User: The target is a Roadblock/LAMTOR2 domain-containing protein from Gammaproteobacteria, possibly just one domain of it. The binder is a 79-residue minibinder.

Target sequence: MIMPNGKMNVKTELLKSIKELCESNKEIVLVSLCTTDGFPITYLSIDELSAEADKMAAISSTLAALSNSSARQMNQGECDITIIEASSGNMLFVTANYLGTPCVLTVVANTKMTLAEARYKTKKLTVSIAQISE

Starting binder: ENRVAEAFRDLKEFLKKLSGDDSSDVRIRIYLYPKDDPNGPNPRIEIVIPDDDDTGDFDEDDPDGRGYRPFTIPLDDLQ

The predicted pose of the binder on its target:
């Protein structure tokens, strides 16, 4: 796991960042990272959602593509964040960069976390992910 | 070729699973926030996905009128 120079493996570093978010914030029930074409990279969720990784990757990549197309068609540039408000909670889809690869980071939070807090913590995670290097 | 329809169907199923109540109606509002206007309801793009039993207009309990204009995707076109 630890490289000869003492540096953590990038997969371990990514999972650590996601685990820290989930452990510090029990309101977050799912975190997913996938490529923009829907290839899953990592997935962490509460047990009730543990089987949803492939479907979440497909949902996330499709909605991110639709959001970017809609923003460009409306002459608004690129989409920064897509938010789904539901009675059971909020879903946030944010562009991320992992090892130079464009990705979609998805965070699902229950009603005990405000949308503003979820947005802030999701964007903060994208910064951590972008800083991971080999 | 109807990947958008599949994604919204999967999204509805996921949201029902998240709520734990299969009998409840699901109303989904999707907000798109462009990079150049991160703070506003204007200009933002809202996609409202009506459920099967929506017999009225957009809920008029929105107290101060609309800070947005909904963009509706008809679910029938997604099948």

What does the site look like?

Expert: The binder's first helix lies across a hydrophobic patch that includes target Met56, Ile59, Leu63, Ile84 and Met91. Its first strand pairs with the target strand running from Asp80 to Glu85, and its second strand reaches the target helix near Ser70. All structures and outcomes here are computed, not measured. The reference is the best design so far, initially the starting binder.

User: Binder Leu15 touches target Ala86, and Leu32 touches target Ser67, Cys79 and Thr82, while Arg44 has no steady partner. Is Leu15Phe + Leu32Ile + Arg44Ile predicted to outperform the reference?

Expert: Yes, by a wide margin, and it becomes the reference. Phe15 spreads over target Ile84, Ala86, Gly89 and Met91 and hydrogen-bonds to Ser88 through the backbone. Ile44 reaches target Ala71 and Met74, while Ile32 gives up Thr82. Extra hydrophobic burial probably helps, though no single mutation can be credited.

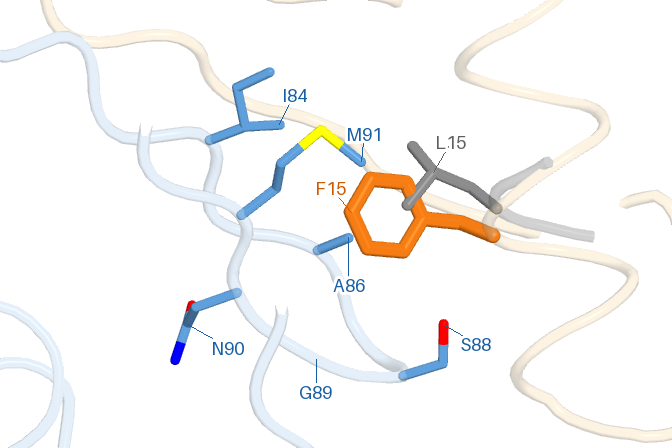
Leu15Phe near target Ile84, Ala86 and Met91, with the old side chain gray, the new one orange and target residues blue. In every panel, a dashed line is a polar contact in that particular model; some don't hold up in repeat predictions, and the text doesn't count them.

User: Binder Lys17 touches target Leu49 and forms a salt bridge with Glu52. Ile30 rests on target Ile84, Asp25 grazes Ser87, and Arg66 is free. Does Lys17Arg + Asp25Gly + Ile30Phe + Arg66Met make a weaker binder?

Expert: Yes, weaker in the prediction. Arg17 keeps the salt bridge but loses target Leu49, and Gly25 and Met66 have no steady partners. Phe30 adds target Leu63 and Thr82, but its ring may be too bulky there.

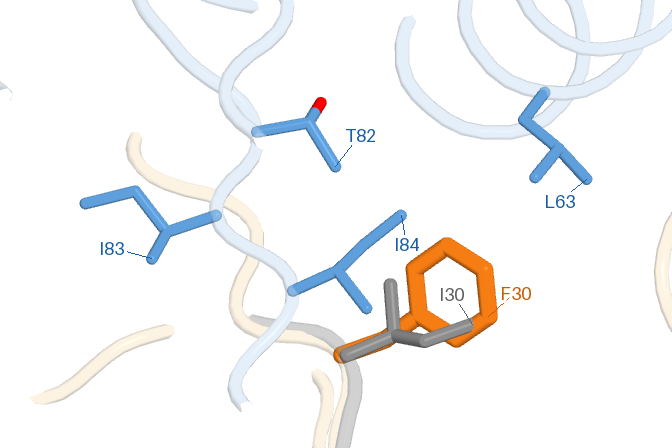
Ile30Phe beside target Leu63, Thr82 and Ile84.

User: Binder Leu18 touches target Ser88, Arg29 pairs with the Glu85 backbone, and Arg69 is free. Is Leu18Phe + Arg29Tyr + Arg69Trp worse than the reference?

Expert: Yes, it is predicted to be worse. Tyr29 keeps the pairing and Trp69 stays free. Phe18 adds target Val29, Leu49, Val108 and Asn110, but binder Phe15 loses Ser88 and Gly89. The new ring may crowd its neighbour, though the contacts don't settle the cause.

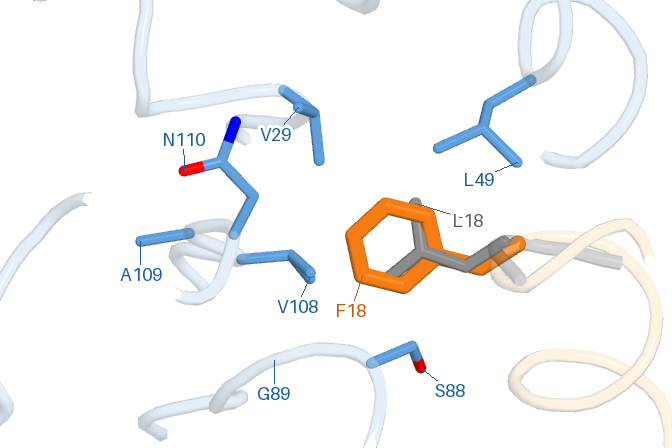
Leu18Phe among target Val29, Leu49, Ser88 and Val108.

User: Binder Phe14 sits among target Leu30, Leu49, Met56, Met91 and Val108. Phe15 covers the target patch around Ala86, and Lys17 meets Leu49 and Glu52. Does Phe14Leu + Phe15Thr + Lys17His hurt or help?

Expert: It hurts predicted binding severely. Leu14 and Thr15 retain only target Met91, and His17 trades the salt bridge for contact with Ser50. The smaller side chains probably leave the hydrophobic patch underfilled.

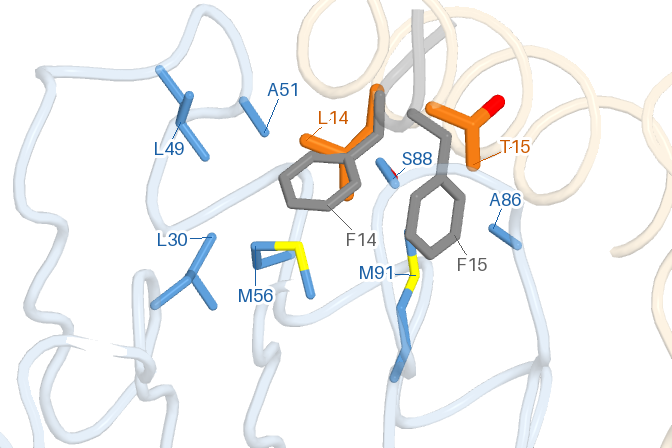
Phe14Leu and Phe15Thr near target Leu30, Met56, Ala86 and Met91.

User: Binder Ala7 touches target Thr62 and Leu63, and Leu11 touches Ile84 and Met91. Arg27 skims the target around Ala86, and Ile45 skims Ser70. Would Ala7Gly + Leu11Asn + Arg27Glu + Ile45Thr bind any differently?

Expert: Yes, far more weakly by prediction, and no reliable binding arrangement emerges. Plausibly, glycine loosens the helix and asparagine puts a polar group against a greasy surface.

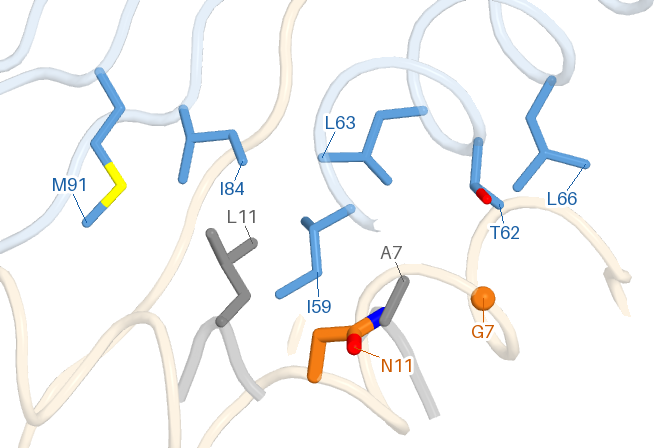
Leu11Asn and Ala7Gly near target Thr62, Leu63, Ile84 and Met91.

User: Binder Ile32 touches target Ser67 and Cys79, while Lys35 pairs with the Glu78 backbone and lies against Glu78 and Asp80. Arg3 grazes target Thr62, and Pro38 is free. What does Arg3Lys + Ile32Gln + Lys35Tyr + Pro38Glu do to affinity?

Expert: It lowers predicted affinity sharply. Gln32 now hydrogen-bonds to target Asn75, and Tyr35 to Arg119. The binder shifts, with its Arg29 pairing with target Ile83 instead of Glu85. That slipped strand register suggests the original residues help align the sheet.

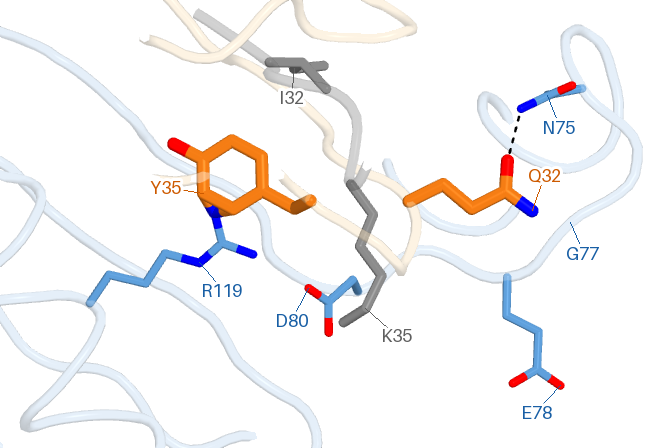
Ile32Gln and Lys35Tyr near target Asn75, Glu78 and Arg119, with the old binder overlaid on the new pose.

User: Binder Arg29 and Tyr31 pair with the backbone at target Glu85 and Ile83, and Tyr31 also hydrogen-bonds to Glu85. Ile28 and Pro34 only brush the target, near Ile84 and Cys79 respectively. Does Ile28Leu + Arg29Phe + Tyr31Lys + Pro34Ala outperform the reference?

Expert: It does in the prediction, and becomes the reference. Both backbone pairings survive, Lys31 forms a salt bridge with target Glu85, Leu28 settles on Ile84, and Ala34 meets Gln76. Matching charge and closer packing may both contribute.

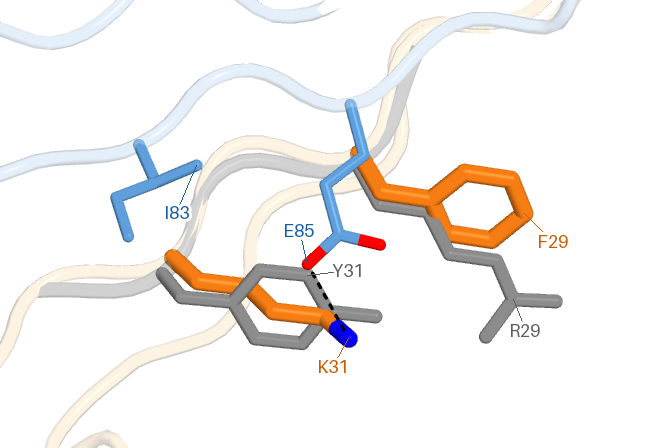
Tyr31Lys and Arg29Phe beside target Ile83 and Glu85.

User: Binder Ala7 touches target Thr62, Ala34 touches Gln76, Ile44 touches Ala71 and Gln76, and Ile47 grazes Leu66. Does Ala7Lys + Ala34Gln + Ile44Gly + Ile47Thr weaken binding?

Expert: Yes, predicted binding is much weaker, with no trustworthy placement of the binder. Longer side chains may not fit where the alanines sit, and glycine removes a hydrophobic contact while possibly destabilising the second strand.

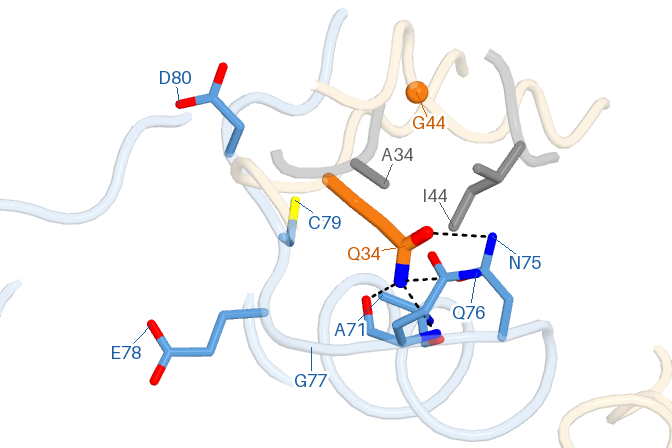
Ala34Gln and Ile44Gly near target Ala71 and Gln76.

User: Binder Phe14 fills the target pocket that includes Met56, Ile30 touches Leu63 and Ile84, and Ile32 touches Ser67. Is Phe14Tyr + Ile30Ala + Ile32Phe worse than the reference?

Expert: Yes, far worse as modelled. Tyr14 loses target Met56, and Ala30 hardly reaches the target, although Phe32 adds Ser70, Ala71 and Thr82. A hydroxyl in a nonpolar pocket, a gap at position 30 and excess bulk at 32 are all possible costs.

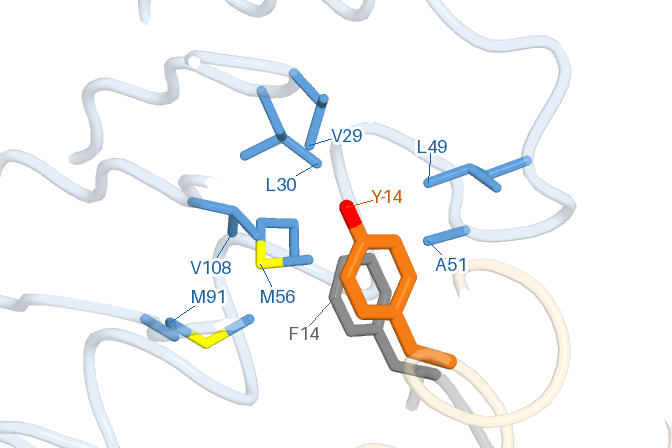
Phe14Tyr among target Leu30, Leu49, Met56 and Met91.

User: Binder Leu11 now contacts target Ile59, Leu63, Ile84 and Met91, and Lys17 touches Leu49. Arg27 skims target Glu85 and Ala86, and Asp36 skims Gln76. Does Leu11His + Lys17Glu + Arg27Phe + Asp36Ser hurt or help?

Expert: It hurts greatly in the prediction. The binder shifts and His11 keeps only target Ile59, although Ser36 hydrogen-bonds to Gln76. Histidine is probably too polar for this hollow, and Glu17 may be repelled by target Glu52.

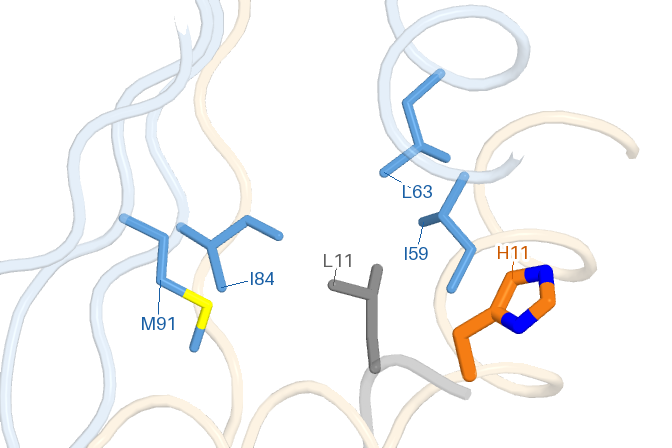
Leu11His near target Ile59, Leu63, Ile84 and Met91.

User: Binder Asp10 lies against target Lys55 and Ile59, next to Leu11 in its hydrophobic hollow, and Arg27 skims Glu85 and Ala86. Would Asp10Leu + Leu11Gly + Arg27Tyr bind differently?

Expert: Yes, it is expected to bind much more weakly. Leu10 and Tyr27 keep the old contacts, but Gly11 only grazes target Ile59. The emptied hollow is the likeliest cause, though losing the negative charge beside target Lys55 may add to it.

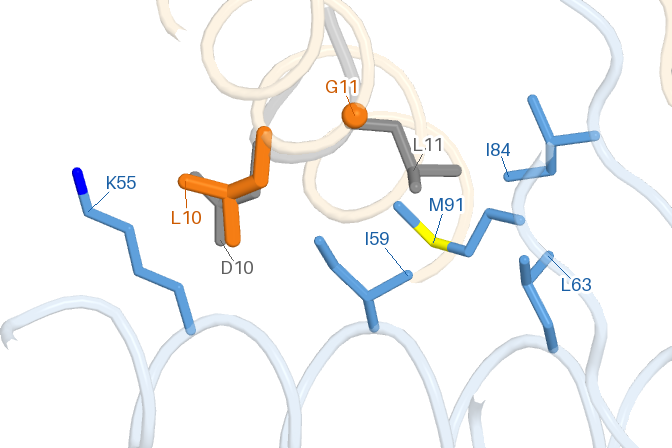
Leu11Gly and Asp10Leu near target Lys55, Ile59 and Ile84.

User: Binder Phe8 touches target Leu66, Lys17 touches Leu49, and Asp36 skims Gln76. Tyr33 pairs with the backbone of target Asp80 and Ile81 and rests on Ile81 and Ile83. What does Phe8Leu + Lys17Gln + Tyr33Trp + Asp36Gly do to affinity?

Expert: Nothing meaningful; predicted affinity holds steady, and the reference stays. Trp33 keeps the pairing and adds target Arg119, and Gln17 hydrogen-bonds to Ser50, while Leu8 loses Leu66 and Gly36 is free. These positions may be tolerant, or gains may offset losses.

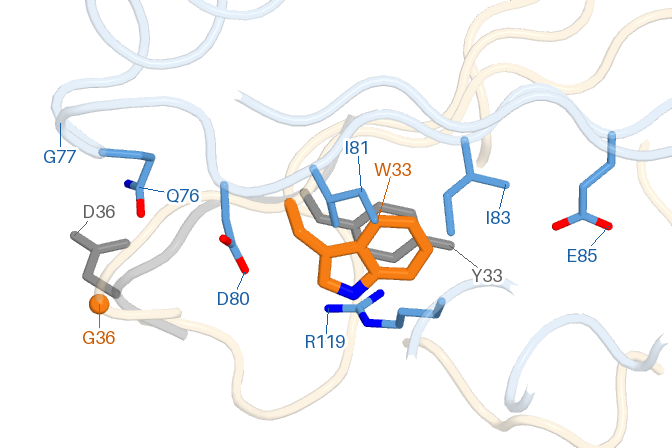
Tyr33Trp and Asp36Gly near target Gln76, Ile81, Ile83 and Arg119.

User: Binder Phe15 covers target Ile84, Ala86 and Met91, and Leu28 touches Ile84. Lys35 holds target Glu78 by backbone bond and salt bridge, and touches Asp80. Does Phe15Tyr + Leu28Asp + Lys35Ala outperform the reference?

Expert: No, it is predicted to fall far short. Tyr15 keeps its patch and adds target Ser88, but Asp28 and Ala35 lose their partners and the binder shifts. Releasing both ends of the strand probably matters more than the added hydroxyl.

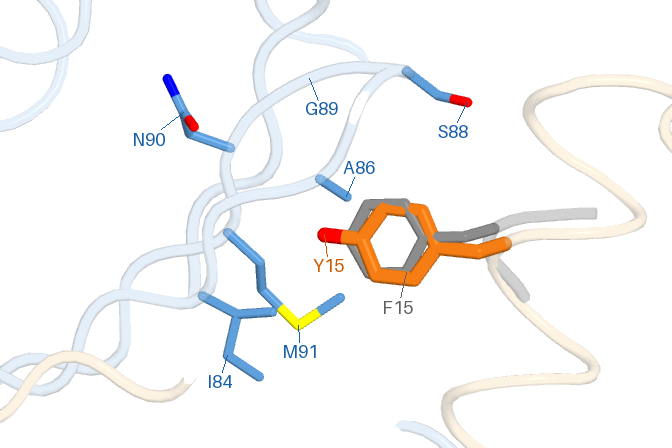
Phe15Tyr near target Ile84, Ala86, Ser88 and Met91.

User: With binder Phe15 and Leu28 both on target Ile84, and Ile44 on Ala71 and Gln76, does Phe15Gln + Leu28Gly + Ile44Val make a weaker binder?

Expert: Yes, a much weaker one in the model. Gln15 and Gly28 scarcely contact the target, Val44 loses Ala71, and binder Phe29 loses its backbone bond to Glu85. Less hydrophobic cover around target Ile84 is a likely reason.

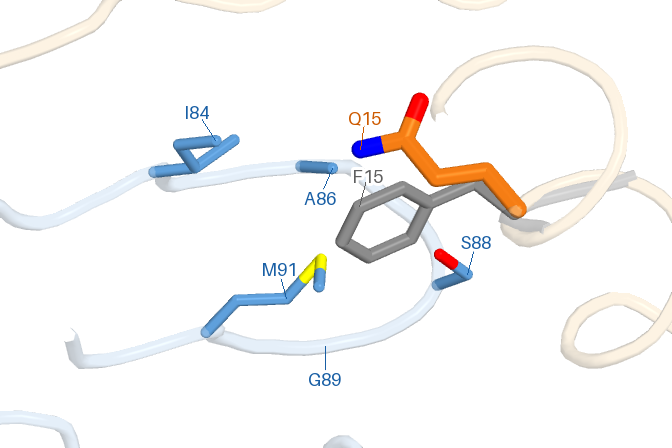
Phe15Gln near target Ile84, Ala86 and Met91.

User: Binder Lys31 and Lys35 form salt bridges with target Glu85 and Glu78, and Ile32 touches Ser67. Is Lys31Asn + Ile32Phe + Lys35Arg worse than the reference?

Expert: Yes, predicted binding is far worse. Asn31 swaps its salt bridge for a hydrogen bond, and Arg35 loses target Glu78 despite keeping the charge. Phe32 adds target Leu66, Ser70 and Thr82, but its bulk may push that end of the strand away.

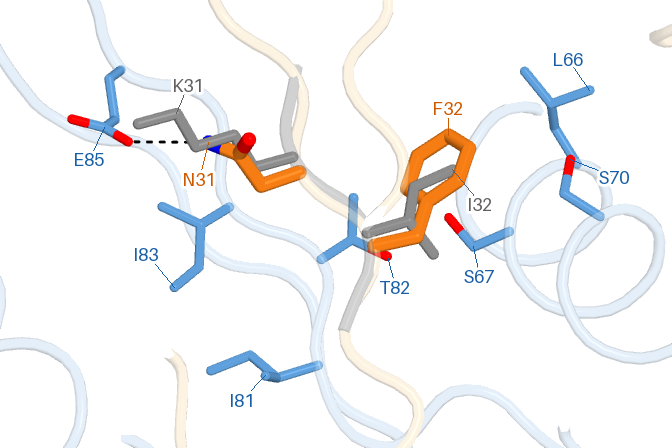
Ile32Phe and Lys31Asn near target Ser67, Thr82 and Glu85.

User: Binder Lys17 touches target Leu49, and Ile30 touches Leu63 and Ile84. Lys31 and Tyr33 pair with the target strand, with Lys31 also bridging to Glu85. Does Lys17Pro + Ile30Leu + Lys31Phe + Tyr33Pro hurt or help?

Expert: It hurts predicted binding badly, leaving no dependable model of the complex. Proline lacks a backbone NH, so it probably breaks the strand pairing at position 33 and disturbs the helix at 17.

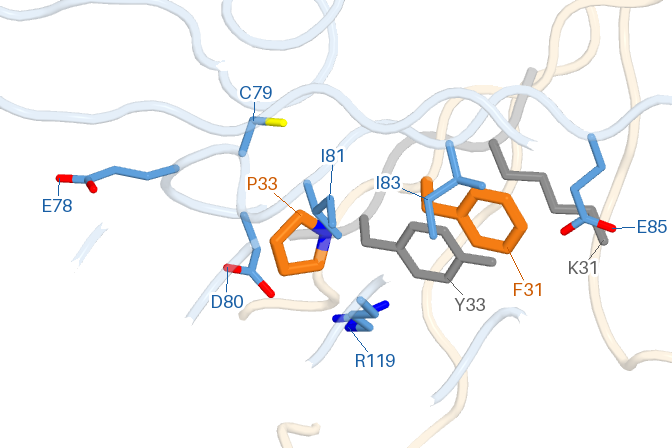
Lys31Phe and Tyr33Pro near target Asp80, Ile81 and Glu85, with the variant overlaid on the earlier pose.

User: Binder Leu11 contacts target Ile59, Leu63, Ile84 and Met91, while Asp37 and Asp51 have no steady partners. Would Leu11Ile + Asp37Ala + Asp51Glu bind differently?

Expert: Yes, more strongly by prediction, and it becomes the reference. Ile11 keeps the same partners, and Ala37 and Glu51 remain free. Binder Phe15 leaves target Ile84 but gains Gly89, Asn90 and a backbone bond to Ser88. The helix may seat better, but the contacts don't show which mutation is responsible.

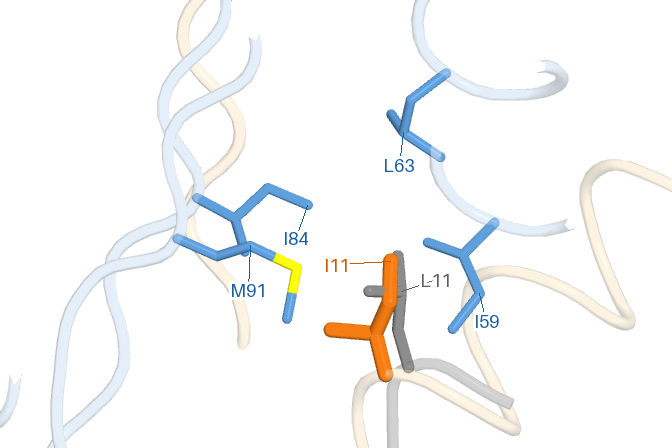
Leu11Ile among target Ile59, Leu63, Ile84 and Met91.

User: Binder Ile30 rests on target Ile84, and Glu1 and Gly40 are free. What does Glu1Met + Ile30Val + Gly40Pro do to affinity?

Expert: Predicted affinity is essentially unchanged, so the reference stays. Val30 still reaches target Ile84, and Met1 and Pro40 have no steady partners. Valine, branched like isoleucine, seems sufficient here.

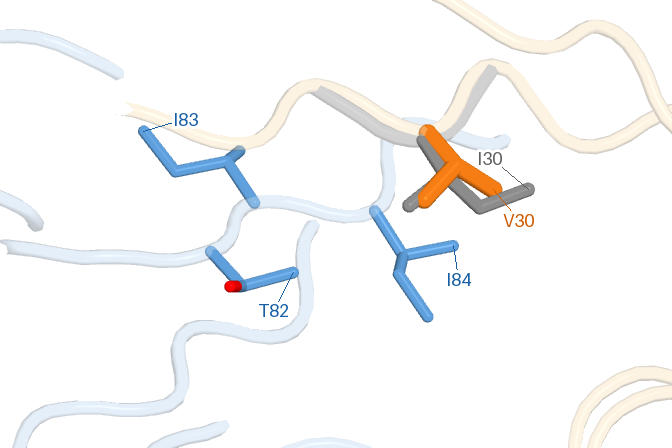
Ile30Val beside target Thr82, Ile83 and Ile84.

User: Which design is best overall, and what does this target want?

Expert: The best carries Leu11Ile + Leu15Phe + Ile28Leu + Arg29Phe + Tyr31Lys + Leu32Ile + Pro34Ala + Asp37Ala + Arg44Ile + Asp51Glu. It has a confidently modelled interface and is predicted to bind far better than the start.

Final binder: ENRVAEAFRDIKEFFKKLSGDDSSDVRLFIKIYAKDAPNGPNPIIEIVIPEDDDTGDFDEDDPDGRGYRPFTIPLDDLQ

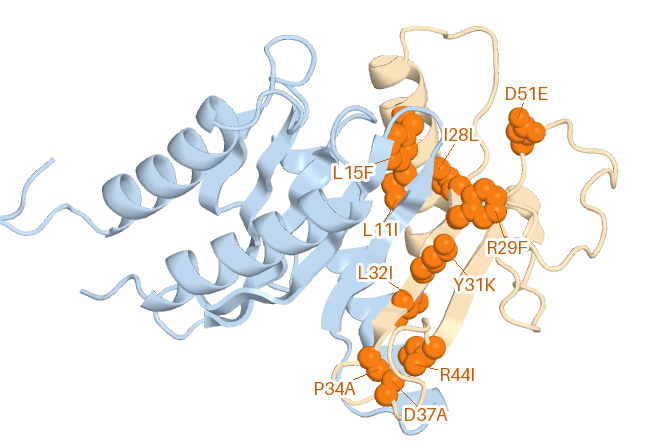
The final complex, with the target pale blue, the binder pale orange and side chains that differ from the start as orange spheres.

Since the mutations come in groups, preferences at single positions are inferences. On the binder's helix, the predictions favor small Ala7, isoleucine or leucine at 11, and phenylalanine at 14 and 15, covering the hydrophobic patch around target Met91.

On the first strand, they favor unbroken backbone pairing through binder positions 29, 31 and 33. Medium aliphatic side chains suit the positions between: Leu28 and Ile30 or Val30 against target Ile84, and Ile32 against Ser67. Binder Lys31 and Lys35 complement target Glu85 and Glu78, and Ile44 adds hydrophobic contact at target Ala71.

The predictions disfavor polar or undersized replacements at the hydrophobic positions, phenylalanine at 18, 30 or 32 despite its added contacts, replacing Lys35, and proline within the helix or at strand position 33.